Minibinder substitutions against an XRE-type DNA-binding protein

The target is an XRE-type DNA-binding protein from Gammaproteobacteria.

Target sequence: MNTQNIFELLTDDPVEYTLNSLKAKLAIALVELIREKGWTQTATAEQLQISQPRVSNLVRGKLDKFSIDALLSMLVRTGYKIDSTFDPSNSSIPLTMEVKKGR

Starting binder sequence: MEEILQLLKKALQQFVDAANTKRDKLIIVFFFQIMVKNRPAYSDKLIERFDKFADKVEIEIEAQ

Folding the sequences together gives this model.
């Protein structure tokens, strides 16, 4: 999905764009998992270990109170795997990170 | 504000039209809504107007 160009161009702050874009993608992964599992709001709160108001904010895409750490933690709790490769001798791609759906 | 809103509407439609599946189209709509909703520089009015358009696009996608 190649939507990054429009928001990157509209945002003067590359830190804001980068963090908001990453948060959006992590949140979408969680929301798609919730939909696939068919969890109620109560069950979602239990599985993600967050309050029901925070579940409501998550599914509505209100992410101002979510950190990347929190989103990653929720993904791991629900079975996602995060694999990384670190190769500092690779001058263009020294670090990769893959967020992979588990079963 | 009005120029940004029209740019966002046009961009959303272009990405939705280019996507291959209904599921990908709906994910694009949600991604746009998140990116617009969480940008500190955008007013509540801009966000509300964009969300109304995005909801209309979502309804059209689900009717396919």
């Amino acid at each position: 999905m190649n939507t990054q160009n429009i928001f990157e161009l509209l945002t003067d702050d590359p830190v804001e764009y980068t963090l908001n874009s990453l948060k959006a993608k992590l949140a979408i992964a969680l929301v798609e998992l919730i939909r696939e599992k068919g969890w109620t709001q109560t069950a979602t709160a239990e599985q993600l270990q967050i309050s029901q108001p925070r579940v409501s904010n998550l599914v509505r895409g209100k992410l101002d109170k979510f950190s990347i750490d929190a989103l990653l933690s929720m993904l791991v709790r629900t079975g996602y795997k995060i694999d990384s490769t670190f190769d500092p001798s690779n001058s263009s791609i020294p670090l990769t990170m893959e967020v992979k759906k588990g079963r | 504000m009005e120029e940004i809103l029209q740019l966002l509407k046009k961009a959303l439609q272009q990405f939705v039209d280019a996507a291959n599946t209904k599921r990908d189209k709906l994910i694009i709509v949600f991604f746009f809504q998140i990116m617009v909703k969480n940008r500190p520089a955008y007013s509540d009015k801009l966000i509300e107007r964009f969300d109304k358009f995005a909801d209309k696009v979502e309804i059209e996608i689900e009717a396919q």

Every structure and binding outcome here is computed, and nothing is measured.

1. Problem: How does the starting binder respond to F15->E + F31->K + R39->N, in helix 1, helix 2 and the following loop? Solution: Predicted binding is about the same, so the start remains the incumbent, or best design so far. Position 15 leaves target N2, and N39 lacks arginine's salt bridge to target E16. K31 gives up target F7 and I28 but hydrogen-bonds to target Y17, which may offset the losses.

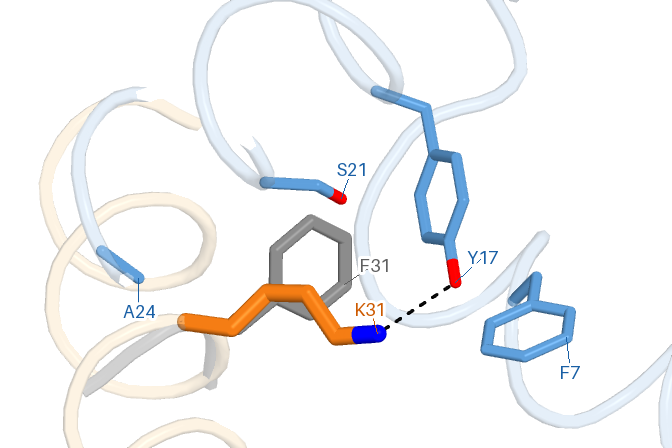
Binder F31->K overlaid near target F7, Y17, S21 and A24, with the old side chain gray, the new one orange and target residues blue. Here and below, any dashes link polar atoms that lie close in one sampled model; the text counts only contacts that most of the models share.

2. Problem: What comes of I27->F + F32->R + Y42->E, in helix 2 and the loop after it? Solution: The mutant is predicted to weaken binding greatly and is dropped. No reliable binding arrangement emerges. Placing a charge where F32 meets the hydrophobic target I6 and F7 is a plausible cause, though the substitutions are not separated.

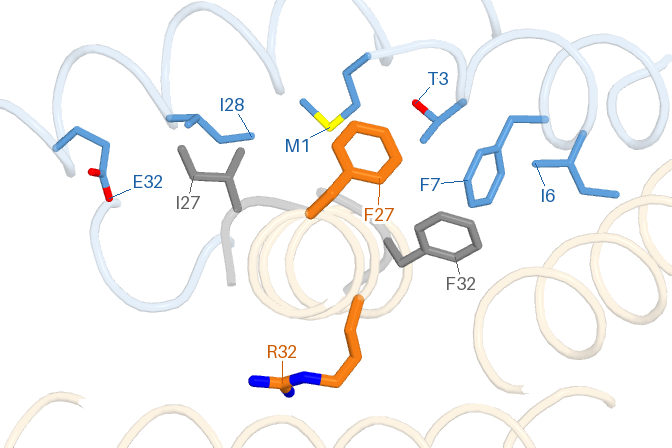
Binder I27->F + F32->R laid onto the incumbent's pose, near target I6, F7, I28 and E32.

3. Problem: What does I27->V do alone in helix 2? Solution: It is computed to be roughly neutral, and I27 stays. Isoleucine lies against target E32, whereas valine meets target A24, K25 and I28. Either branched hydrophobic side chain seems to suit this stretch of target helix.

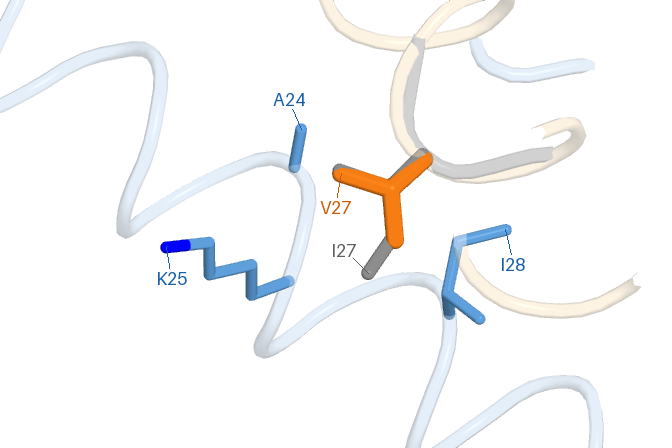
Binder I27->V overlaid beside target A24, K25 and I28.

4. Problem: How does F32->W in helix 2 fare? Solution: It is predicted to strengthen binding and joins the incumbent. The larger ring keeps target I6 and exchanges target F7 for L10, while binder R39 and Y42 gain hydrogen bonds to the backbone of target L9. Tryptophan may cover this hydrophobic patch more fully and help seat the binder's loop.

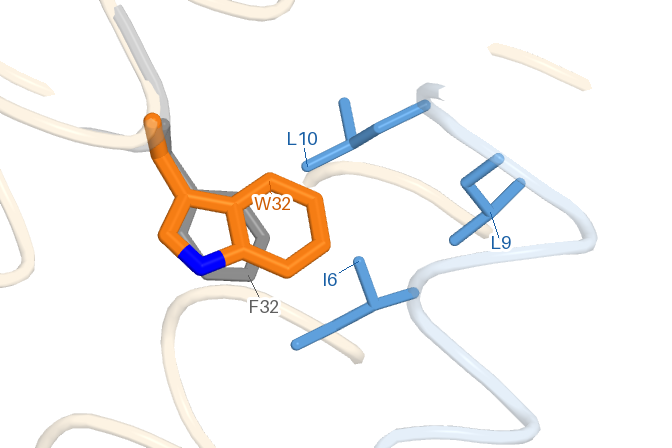
Binder F32->W overlaid beside target I6, L9 and L10.

5. Problem: What about Q33->M, the next position along helix 2? Solution: The substitution is computed to be favorable and is kept. Glutamine's hydrogen bond to the backbone of target R60 disappears, but methionine extends the packing from target G61 to K62, and binder E58 reaches target R60. A flexible nonpolar chain along this target loop apparently outweighs the lost bond.

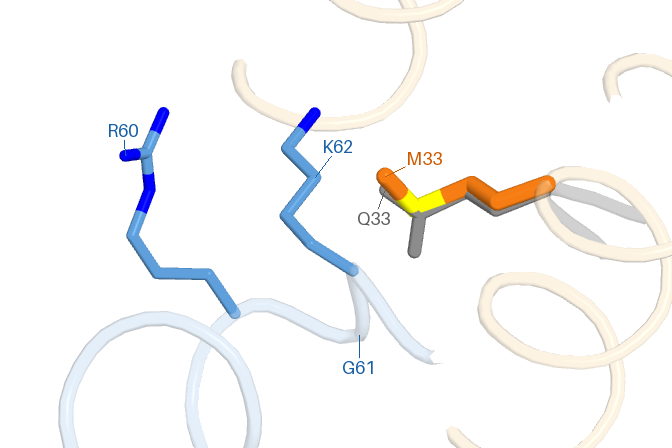
Binder Q33->M with target R60, G61 and K62.

6. Problem: What follows from L26->Y in helix 2? Solution: It is computed to be strongly unfavorable, so L26 remains. Leucine rests on target I28, while tyrosine finds no stable partner. The binder shifts, and its R23 and I27 lose their packing against target E32 and K25. The ring may be too bulky for this spot.

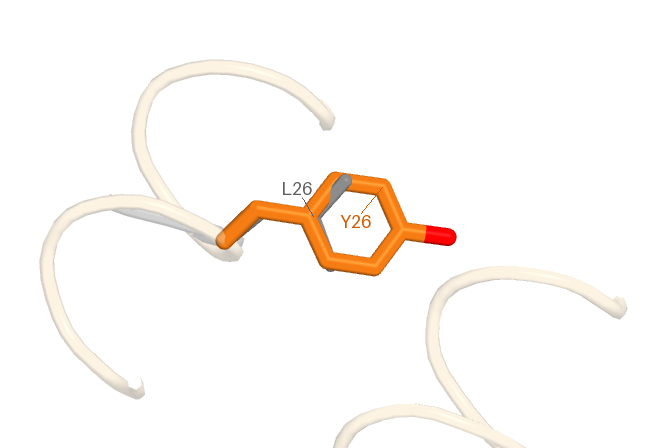
Binder L26->Y overlaid, with no target residue near enough to draw.

7. Problem: How does F31->M + I34->L + D51->E, across helices 2 and 3, compare? Solution: This mutant is predicted to weaken binding and is set aside. M31 retains target Y17, N20 and S21, E51 retains the salt bridge to target K62, and L34 trades target A24 for D64. Such similar contacts explain little, although side-chain shape may matter.

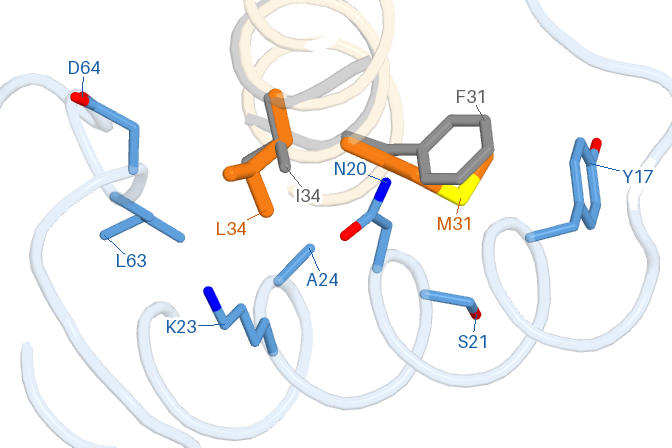
Binder F31->M + I34->L among target Y17, N20, S21, A24, L63 and D64.

8. Problem: What happens with F15->L + R39->N + Y42->F, in helix 1 and the loop after helix 2? Solution: The combination is computed to be unfavorable, and the incumbent stands. L15 loses the ring's contacts with target M1, N2 and I6. N39 still bonds to the target backbone, but F42, lacking a hydroxyl, makes no hydrogen bond to target L9. Either loss could contribute.

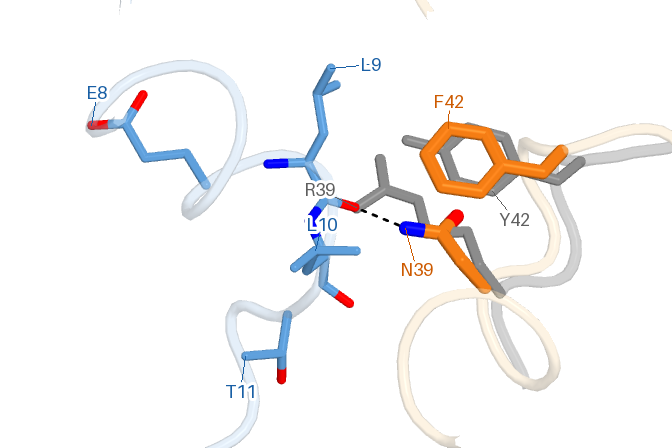
Binder R39->N + Y42->F with target E8, L9, L10 and T11.

9. Problem: What is the effect of D51->I in helix 3? Solution: Binding is predicted to weaken sharply, and D51 is retained. Isoleucine cannot form aspartate's salt bridge to target K62, and binder M33 and D55 also lose that lysine. A hydrophobic side chain seems poorly matched to this charged neighborhood.

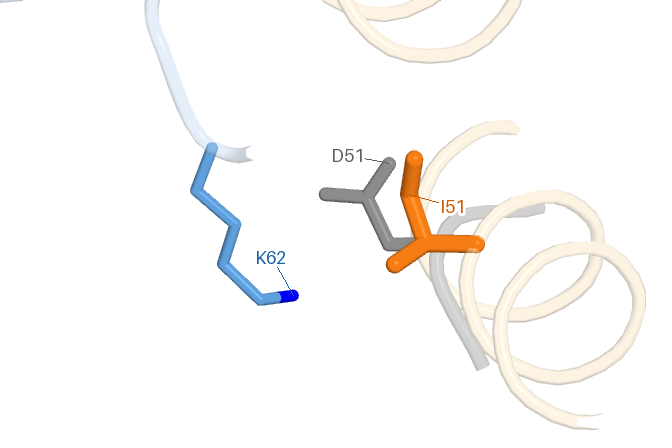
Binder D51->I with target K62.

10. Problem: Where does I34->T + Y42->W + D55->Y, running from helix 2 to helix 3, leave the design? Solution: Predicted binding is essentially unchanged, and nothing carries forward. T34 keeps target N20 but loses target K23, A24 and L63. Y55 replaces salt bridges to target R60 and K62 with packing against that arginine. W42 exchanges a backbone hydrogen bond for contact with target I6 and L10, perhaps compensating.

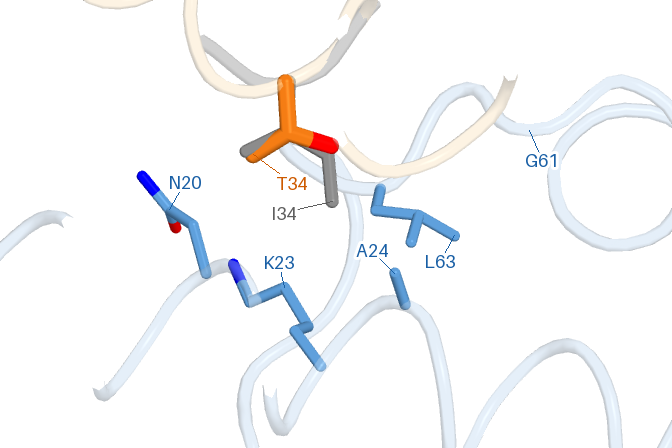
Binder I34->T with target N20, K23, A24 and L63.

11. Problem: What does F15->Q do in helix 1? Solution: It is computed to be highly unfavorable and is discarded. Glutamine holds target I6 but loses target M1 and N2. The binder moves, and its helix 2 sheds contacts with target K25, I28 and E32. Engaging the target's N-terminus from position 15 may help set the binder's orientation.

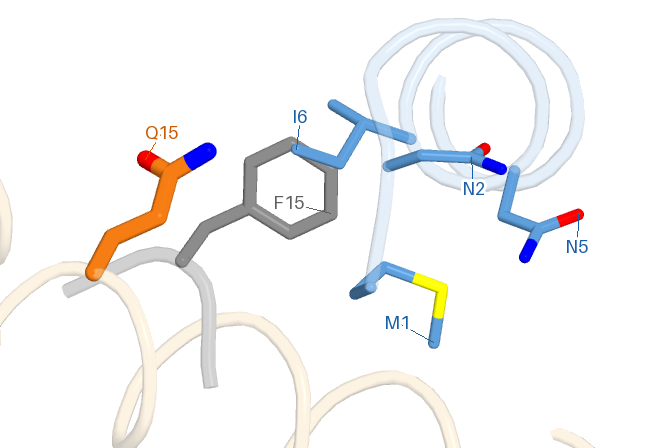
Binder F15->Q with target M1, N2, N5 and I6.

12. Problem: How does the charge reversal E58->R in helix 3 turn out? Solution: It is predicted to strengthen binding, making this mutant the incumbent. Like glutamate, arginine lies against target R60, but it brings positive charge near both target R35 and R60. Binder D51 and D55 also lose their salt bridges to target K62. The contacts do not explain the gain.

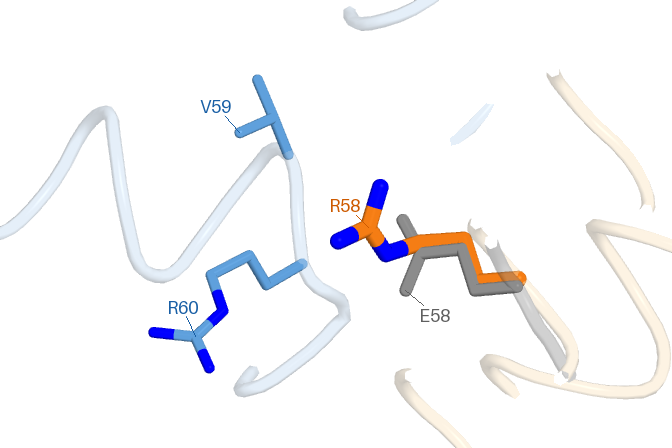
Binder E58->R with target V59 and R60.

13. Problem: What results from F30->L in helix 2? Solution: The mutant is predicted to weaken binding severely, so F30 stays. Phenylalanine spans target A24, A27, I28, V31, R60 and G61, whereas the leucine mutant cannot be placed on the target with confidence. The ring probably fits this largely nonpolar pocket in a way leucine cannot copy.

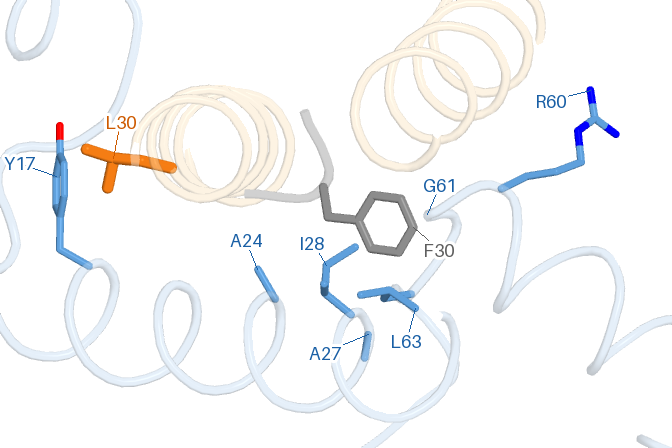
Binder F30->L laid onto the incumbent's pose, near target A24, A27, I28, R60 and G61.

14. Problem: How about R23->A + F30->W + M35->Q, all in helix 2? Solution: Together they are computed to be very unfavorable, and none is kept. A23 loses the salt bridge to target E32. W30 occupies the pocket but swaps target A24 for V59, and Q35 hydrogen-bonds to target N20 while leaving target T11 and E16. No single substitution can be blamed.

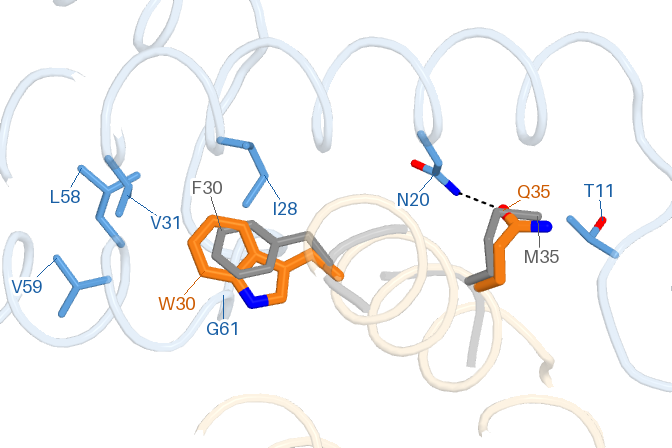
Binder F30->W + M35->Q with target T11, N20, I28, V31, V59 and G61.

15. Problem: What does F30->D bring to helix 2? Solution: Binding is predicted to weaken greatly, leaving the incumbent in place. Of the ring's partners, aspartate keeps only target I28, and it sits near the like-charged target E32 as the binder shifts. Lost hydrophobic packing and charge repulsion are both likely costs.

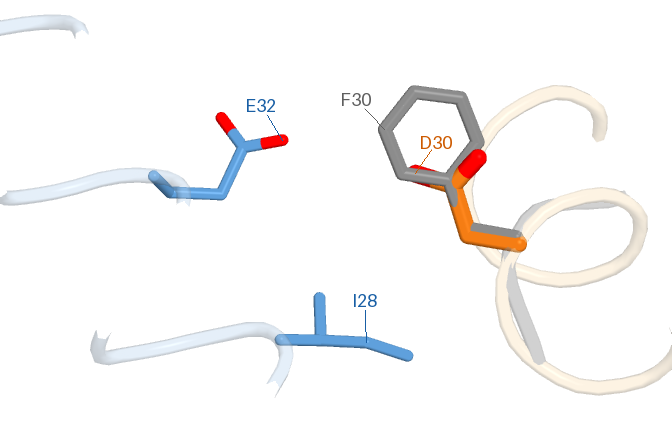
Binder F30->D overlaid beside target I28 and E32.

16. Problem: How does L8->H in helix 1 compare? Solution: It is computed to be strongly unfavorable, and L8 remains. Leucine touches target L9, while histidine meets target L10 instead. Binder L7 and Y42 also lose target L9, and new salt bridges to target K62 and D64 do not make up the difference. Histidine may be too polar for this leucine patch.

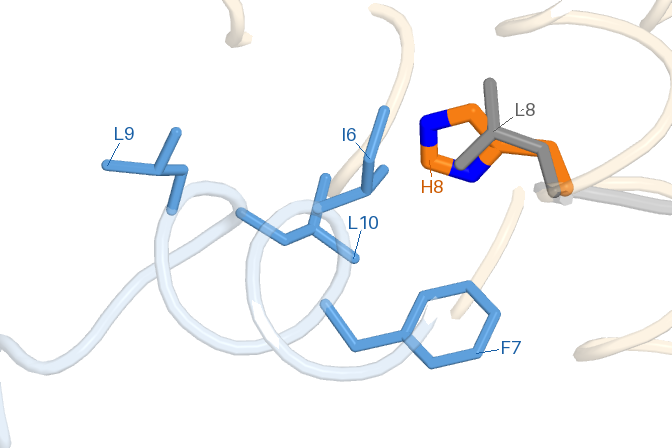
Binder L8->H with target I6, F7, L9 and L10.

17. Problem: What comes of F15->E + N38->S + D55->E, one in each helix? Solution: The mutant is predicted to strengthen binding and becomes the incumbent. E15 gives up target I6 but keeps target M1 and hydrogen-bonds to the backbone of target N2. S38 bonds to target E16, which asparagine only grazes, and E55 preserves the salt bridge to target R60. The new hydrogen bonds may account for the gain, but credit belongs to the set.

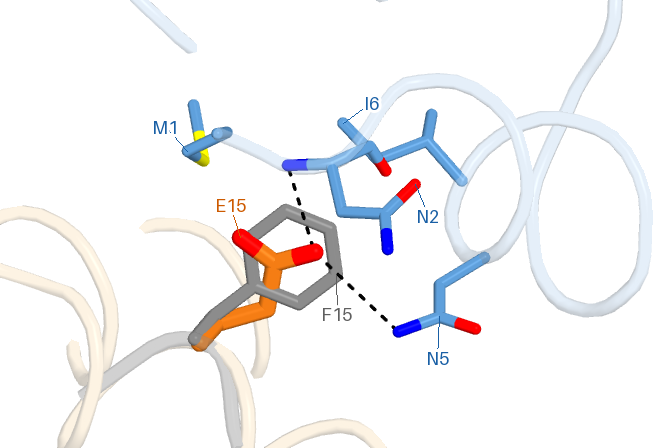
Binder F15->E with target M1, N2, N5 and I6.

18. Problem: What happens with R39->Y in the loop after helix 2? Solution: It is computed to be highly unfavorable and is not adopted. Tyrosine lies against target L10, T11 and E16 but lacks arginine's hydrogen bond to the backbone of target L10. The binder repositions, and its helix 1 loses contacts with target M1, N5 and L9. Asparagine keeps that bond in mutants 1 and 8, so the rigid ring may be unable to line up for it.

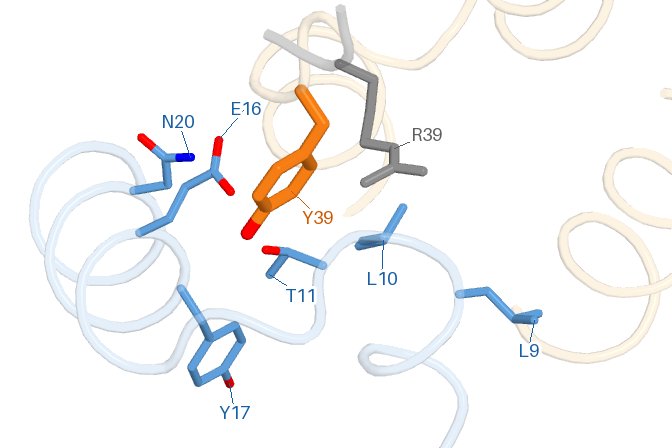
Binder R39->Y with target L9, L10, T11 and E16.

The best design overall is mutant 17, carrying F15->E + F32->W + Q33->M + N38->S + D55->E + E58->R. Together these substitutions are predicted to strengthen binding greatly over the start, and the interface is modelled with confidence.

Final binder sequence: MEEILQLLKKALQQEVDAANTKRDKLIIVFFWMIMVKSRPAYSDKLIERFDKFAEKVRIEIEAQ

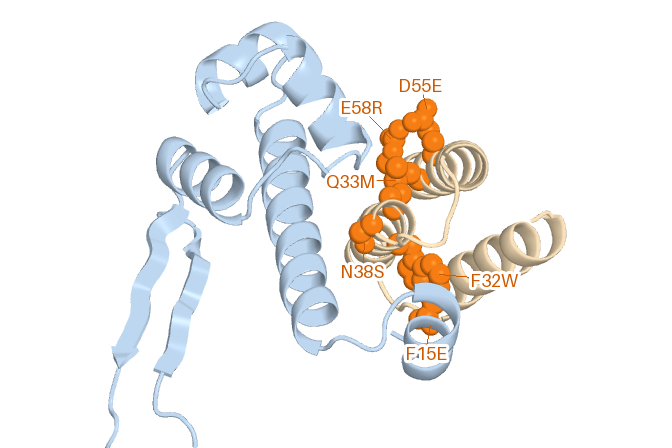
The final complex, with the target pale blue, the binder pale orange and side chains that differ from the start as orange spheres.

What does this target want from a binder? The predictions favor a hydrophobic face on helix 2. Phenylalanine at 30 fills the pocket around target A24, I28 and V31, flanked by aliphatic side chains at 26 and 27. Tryptophan at 32 covers target L9 and L10, and methionine at 33 lies on target G61. Binder F31, I34 and M35 complete the face around target N20.

Around that core, the predictions favor leucine at binder position 8 and hydrogen-bond donors at 39 and 42 for the backbone of target L10 and L9. Position 15 does best when it engages the target's N-terminus, as phenylalanine or as glutamate alongside binder S38 and E55. On helix 3, acidic E55 and E62 pair with target R60 and R35, yet arginine is preferred to glutamate at 58, so charge matching alone is an incomplete guide.

The predictions argue against leucine or aspartate at binder position 30, tyrosine at 26 or 39, histidine at 8, glutamine at 15 and isoleucine at 51. Each carries a large computed penalty by itself.